# Nanobody variants against a carboxypeptidase regulatory-like domain-containing protein

Target, an Ornithinimicrobiaceae protein or one domain of it: MTARIHGIVTDADGSPVPGARVALEAGPVPLPDIALLTGEDGTFSLDVPRAGEYAVTAHGEAGSGRCTVLVPGEGSARITLVI

Starting nanobody, numbered sequentially rather than by an antibody scheme: QVQLQESGGGSVQAGGSLKLSCAASGRTSGIDPMGWFRQAPGQDREFVATIEWNGDTYYADSVKGRFTISRDNAKNTGYLQMNSLKPEDTAVYYCAAQQFDRSDGYGDRTYWGQGTQVTVSS

Backbone model:
């Protein structure tokens, strides 16, 4: 019914960034305000309402980053954001 | 950076078939997934299909059973076989690919082709 985005936030050196704020910025339909923090390993998961392209942002102490991701219908997408 | 070039669009009558191709060039390592989206005039861009490097495929409900996505990883080319076309399939079809390169300090990014027109007449 819903799709999922799995991801990790890293710094420029590839080190995971725990506690980064990850948010859905845009998608194929209007979205509620959704934000969460990365775990100790820098990972996060977001449920999204359908397949399509989504824009995801991450913000931490060292900076911010943005990526776009292709989400399949009944599967999950995996991304890395770099801040 | 990867560049994507679509081909294979055109006009057909309802019930016909077309096969779209998407050739990736430039920096082509790490492309996963590849996909197709479409946009009809006055509408939002709509997901059509994706294919992962390992061959797993996903389709929009509106095209399941009629469209088949495939890829040739050695040629860095994706394909969309469109059968049993309907007037509602009329749109510009865009190839998309997701790519990551940690060495550049950027995360995953989606790249888009310029689009190819598909027109299905009733």
């Amino acid at each position: 019914m819903t799709a999922r985005i799995h991801g990790i936030v890293t710094d420029a050196d590839g080190s995971p960034v725990p506690g980064a704020r990850v948010a859905l910025e845009a998608g194929p339909v209007p979205l509620p305000d959704i934000a969460l923090l990365t775990g100790e390993d820098g990972t996060f998961s977001l449920d999204v309402p359908r397949a399509g392209e989504y824009a995801v942002t991450a913000h931490g102490e060292a900076g911010s980053g943005r990526c776009t991701v292709l989400v399949p219908g009944e599967g999950s997408a995996r991304i890395t954001l770099v801040i | 950076q990867v560049q994507l070039q679509e081909s294979g669009g055109g006009s057909v009558q309802a019930g016909g078939s077309l096969k779209l191709s998407c050739a990736a060039s430039g920096r082509t390592s790490g492309i996963d997934p590849m996909g197709w989206f479409r946009q009809a005039p006055g509408q939002d861009r709509e997901f059509v299909a994706t294919i992962e490097w390992n061959g797993d495929t996903y389709y929009a409900d509106s095209v399941k059973g009629r469209f088949t996505i495939s890829r040739d990883n050695a040629k860095n080319t994706g394909y969309l076989q469109m059968n049993s076309l309907k007037p509602e399939d009329t749109a510009v079809y865009y190839c998309a690919a997701q790519q990551f390169d940690r060495s550049d300090g950027y995360g995953d990014r989606t790249y888009w082709g310029q689009g190819t027109q598909v027109t299905v007449s009733s």

All structures and outcomes described here were computed, and none was measured in an experiment.

## T110L

In the starting design, the first incumbent, CDR3 residue T110 hydrogen-bonded to target T68 and lay against target L70. The T110L variant underperformed the incumbent in predicted binding. It could not be placed reliably on the target, perhaps because leucine is longer than threonine and lacks its strand-favoring β-branch.

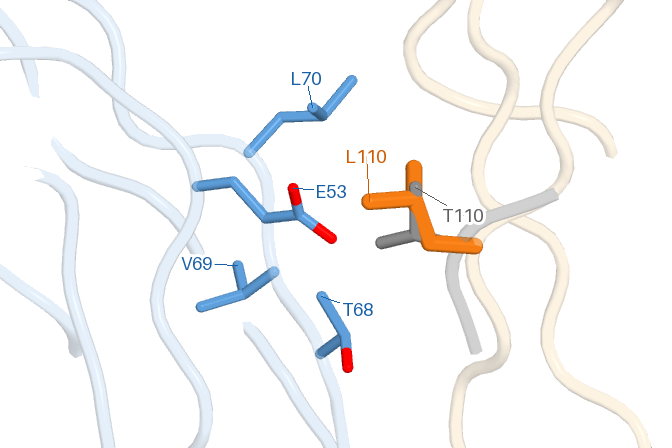
T110L beside target E53, T68, V69 and L70, with the old side chain gray, the new one orange and target residues blue. These views use one predicted model apiece and draw its polar contacts as dashes; the discussion ignores those that don't recur across predictions.

## F100M

F100, in CDR3, rested on target T80 and V82. Evaluation of F100M indicated that it hurt modelled binding. No dependable pose emerged; flexible methionine may cover this strand surface less well than a flat ring.

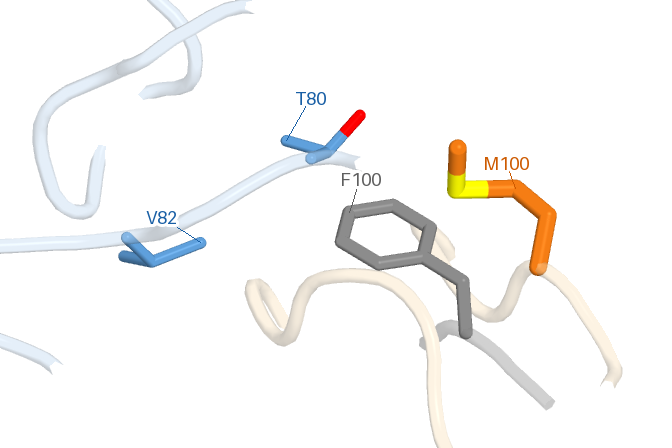
F100M with target T80 and V82.

## D108W

CDR3 residue D108 contacted target I79 and hydrogen-bonded to the main chain of target T80. D108W rendered the binder less sticky toward the target in the prediction. Its placement was uncertain, and a bulky indole may be hard to accommodate where two backbones pair.

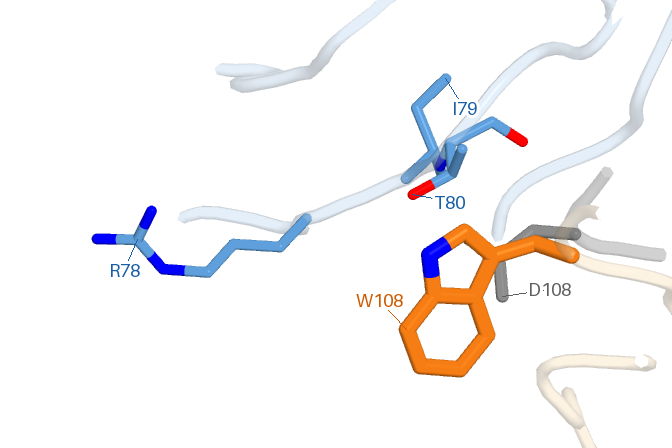
D108W, superposed on the earlier design's pose, with target R78, I79 and T80.

## D108N

D108N replaced the same aspartate, next to target I79 and T80, with its neutral amide. The variant was predicted to lose affinity. It too lacked a reliable pose. Since size was nearly conserved, the carboxylate itself may matter, possibly through attraction to nearby target R78.

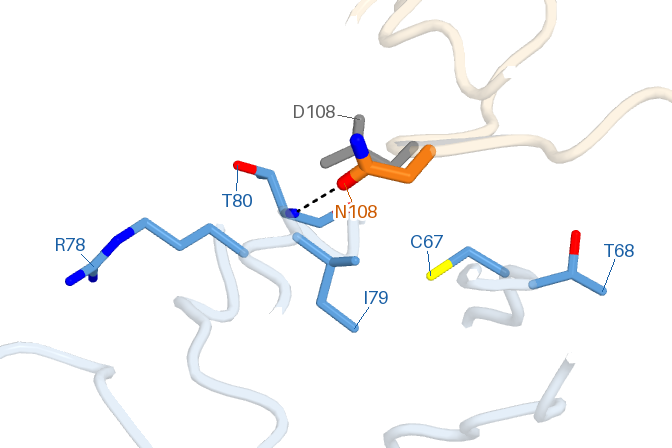
D108N with target C67, T68, R78, I79 and T80.

## E52V

E52, in CDR2, only grazed target S76. With E52V, predicted affinity went down. The complex was poorly defined, which so marginal a contact does not explain.

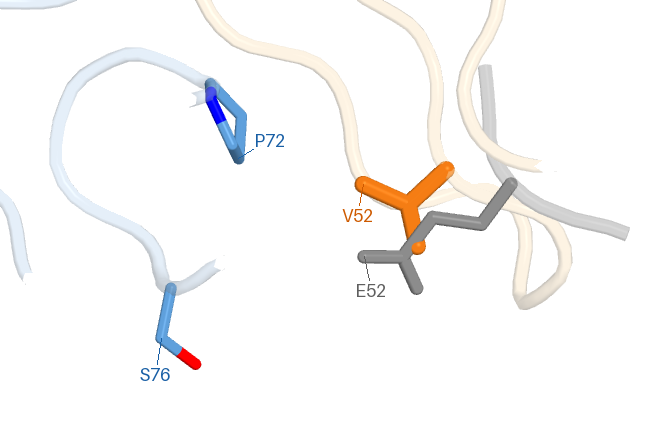
E52V with target P72 and S76.

## A96P

A96, at the base of CDR3, sat against target L70. The A96P variant fell short of the incumbent in computed binding. No convincing arrangement was found. Proline removes a backbone NH and restricts the chain, so it may have distorted the strand leading into CDR3.

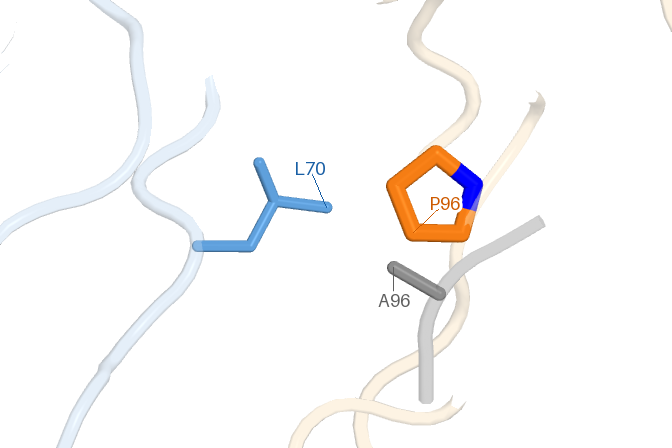
A96P with target L70.

## D32N

D32, in CDR1, had no persistent contact with the target. When D32N was evaluated, it impaired predicted binding. The pose became uncertain, and the contacts offer no explanation.

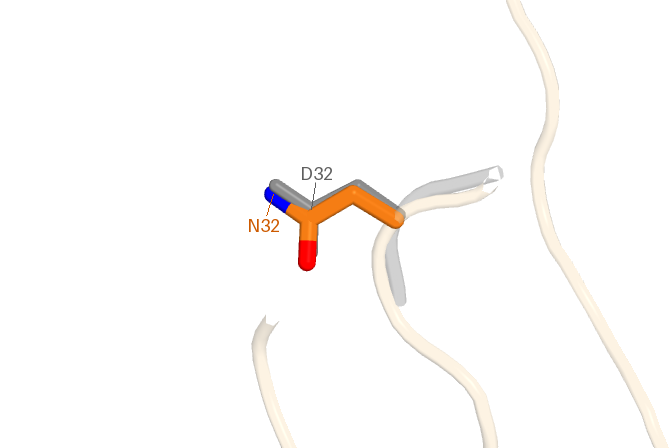
D32N, with no target residue near enough to be drawn.

## Y58I/Y106H/R109K

Y58, in CDR2, lay on target P72 and G75. In CDR3, Y106 and R109 only brushed target V82 and T68, respectively. Y58I/Y106H/R109K made the binder stickier in the model and became the incumbent.

I58 retained the contact with target P72, and K109 remained peripheral. H106 settled against target G65 and formed main-chain hydrogen bonds with target V82. Elsewhere, binder F47 reached target G73, while binder P33 lost its packing on target L70. Binder T110 exchanged its bond to the target T68 side chain for bonds to the backbone of target V69 and L70. Extended backbone pairing at binder position 106 is a plausible source of the gain, but no edit was isolated.

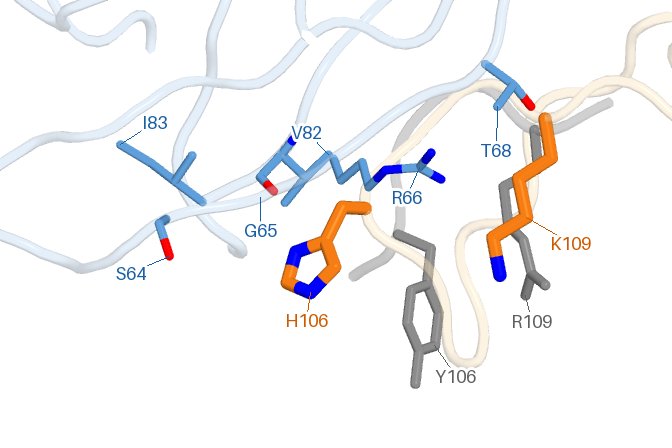
Y106H and R109K with target S64, G65, R66, T68, V82 and I83.

## G35E/R102S/T110S

In the new incumbent, G35 of CDR1 made no steady target contact, and R102 of CDR3 skimmed target A12. T110 touched target E53, T68 and L70 and hydrogen-bonded along that T68–L70 stretch. G35E/R102S/T110S was predicted to lose a great deal of affinity. The variant had no trustworthy pose. Crowding by the glutamate or loss of the threonine methyl could have contributed, but the effects could not be separated.

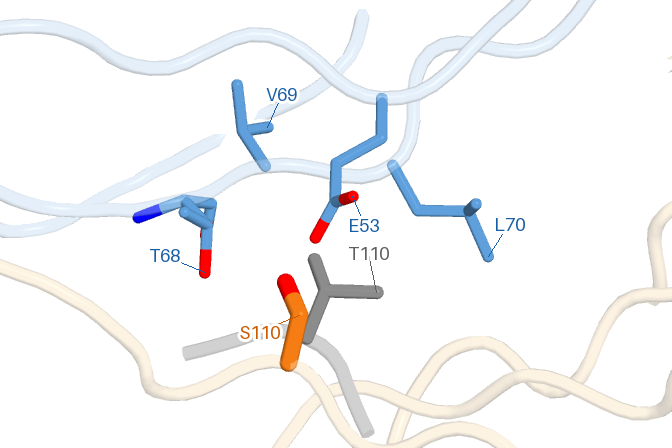
T110S, superposed on the earlier design's pose, with target E53, T68, V69 and L70.

## F100L/G107R/T110L

These CDR3 edits replaced F100 on target T80 and V82, G107 in faint contact with target C67, T80 and V82, and T110 beside target T68 and L70. Computed affinity dropped sharply. No binding mode could be assigned with confidence. T110L had already been unfavorable alone, although losing the ring or introducing a long arginine may have added to the cost.

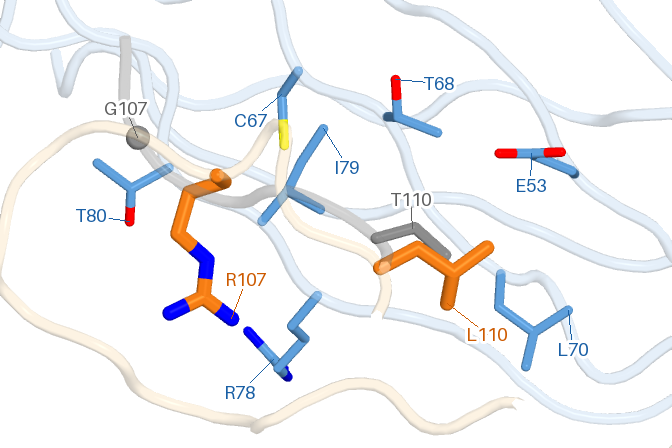
T110L and G107R with target E53, C67, T68, L70, R78, I79 and T80.

## I58S

Binder I58 made a nonpolar contact with target P72. The I58S variant trailed the incumbent in predicted binding. S58 hydrogen-bonded to the backbone of target G73 but no longer covered the proline, and binder T110 lost its bond to target V69. An exposed hydrogen bond, competing with water, probably did not repay the lost packing.

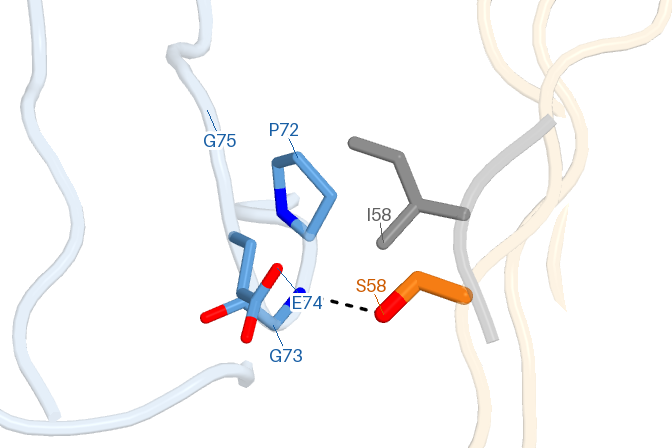
I58S with target P72, G73, E74 and G75.

## F100W

F100W enlarged the aromatic ring that lay over target T80 and V82. On evaluation, it severely hurt predicted binding. The binder could not be positioned reliably. Together with F100M, this suggested that the site favors phenylalanine's particular size and shape over hydrophobicity in general.

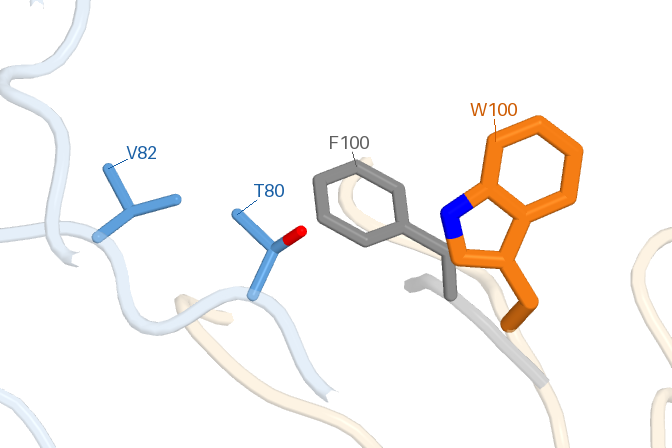
F100W with target T80 and V82.

## R102T

Binder R102 had hydrogen-bonded to target T10 in the starting design, but in the incumbent it merely skimmed target A12. R102T rendered the binder stickier in the prediction and was carried forward into the next incumbent. T102 made only a glancing contact with target V82, so new contacts did not account for the gain. Removing a long, charged side chain with no firm partner may have helped.

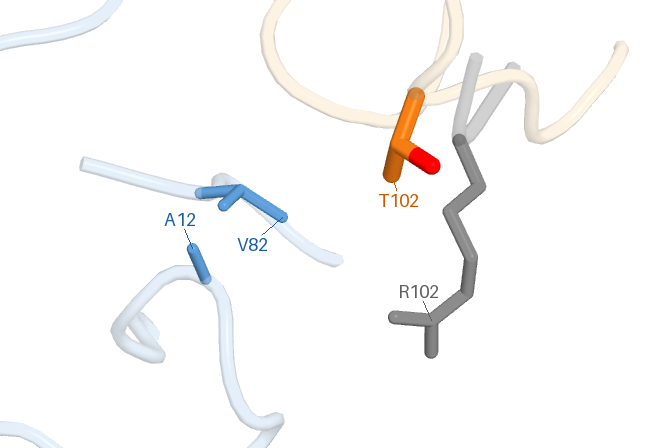
R102T with target A12 and V82.

## I58G

In this incumbent, binder I58 lay against target P72 and E74. The I58G variant was expected to lose much affinity. G58 kept no stable target contact, and binder T110 stopped packing on target T68. As with serine, the result suggested that this target loop needs a side chain large enough to cover P72.

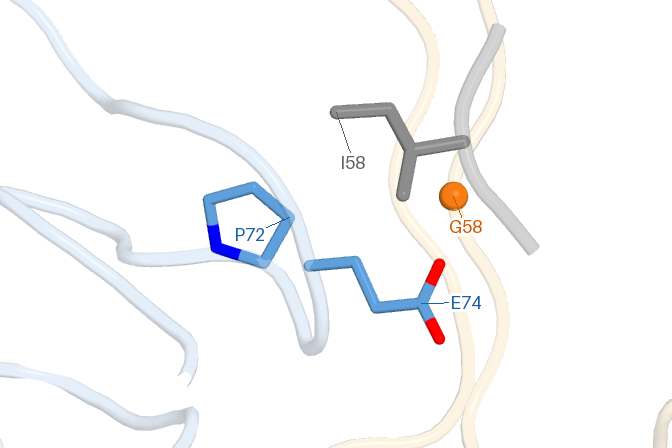
I58G with target P72 and E74.

## T110V

Binder T110 contacted target E53, T68 and L70 and hydrogen-bonded to the backbone of target T68, V69 and L70. T110V exchanged its hydroxyl for a methyl group. Predicted affinity rose sharply, and the variant became the incumbent.

V110 gave up the side-chain hydrogen bonds but kept its backbone bond to target T68, and it packed against target E53, T68, V69 and L70. Valine preserves threonine's size and β-branch, so it probably filled the same space while avoiding the cost of burying a hydroxyl. The contrast with T110L suggested that added hydrophobicity helped only with the appropriate shape.

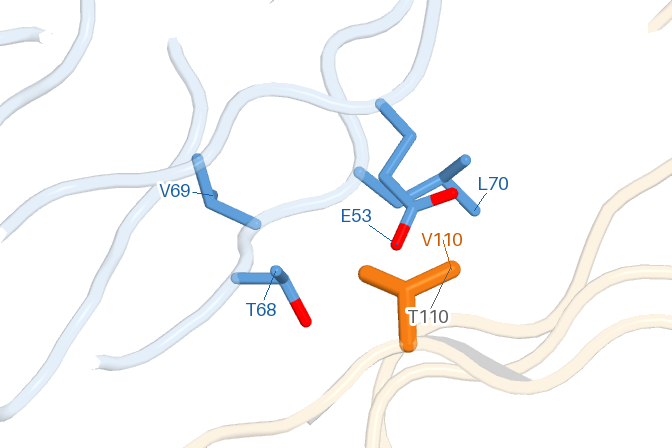
T110V with target E53, T68, V69 and L70.

## P33Q

P33, in CDR1, was in only marginal contact with target L70. The P33Q variant underperformed the incumbent in modelled binding. Q33 nevertheless packed on target L70 and hydrogen-bonded to its backbone, and binder T50 gained a contact with target P72. These additions did not explain the decline; proline may have been helping to hold CDR1 in shape.

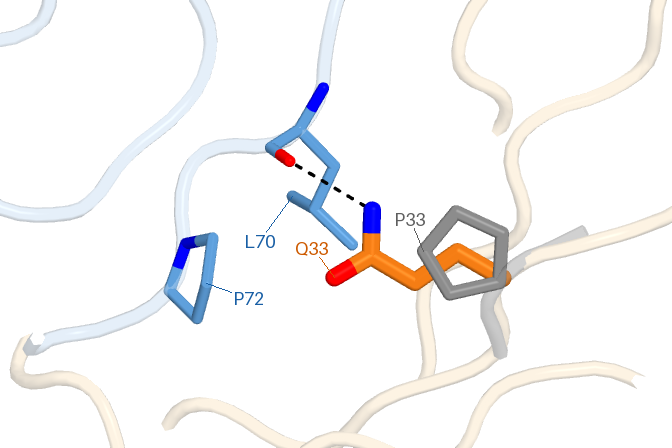
P33Q with target L70 and P72.

## Resulting design and target preferences

The best design carried Y58I/R102T/Y106H/R109K/T110V. Its predicted binding was far better than that of the starting nanobody, and its interface was modelled with confidence.

Sequence: QVQLQESGGGSVQAGGSLKLSCAASGRTSGIDPMGWFRQAPGQDREFVATIEWNGDTIYADSVKGRFTISRDNAKNTGYLQMNSLKPEDTAVYYCAAQQFDTSDGHGDKVYWGQGTQVTVSS

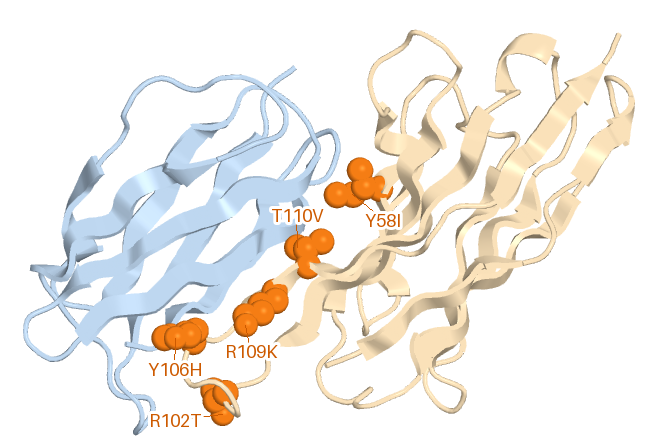
The whole final complex, with the target pale blue, the binder pale orange and side chains that differ from the start as orange spheres.

The predictions favored a CDR3 that paired with the target's strands through main-chain hydrogen bonds: binder H106 with target V82, binder D108 with target T68 and T80, and binder V110 with target T68. Target L70 was the nonpolar center, surrounded by binder F37, A96, V110 and W112. Binder Q98 added hydrogen bonds to the backbone of target L70 and R78, and binder W112 bonded to target E53. Binder F47 and I58 covered the target loop around P72.

On the binder, the models preferred a compact, β-branched, nonpolar side chain at 110, phenylalanine at 100, aspartate at 108 and enough nonpolar bulk at 58 to cover target P72. Threonine was preferred to arginine at 102, whereas I58, H106 and K109 were introduced only together. The predictions argued against leucine at 110, methionine or tryptophan at 100, asparagine or tryptophan at 108, serine or glycine at 58, and proline at 96. They also favored retaining binder D32, P33 and E52, even though these made little or no target contact.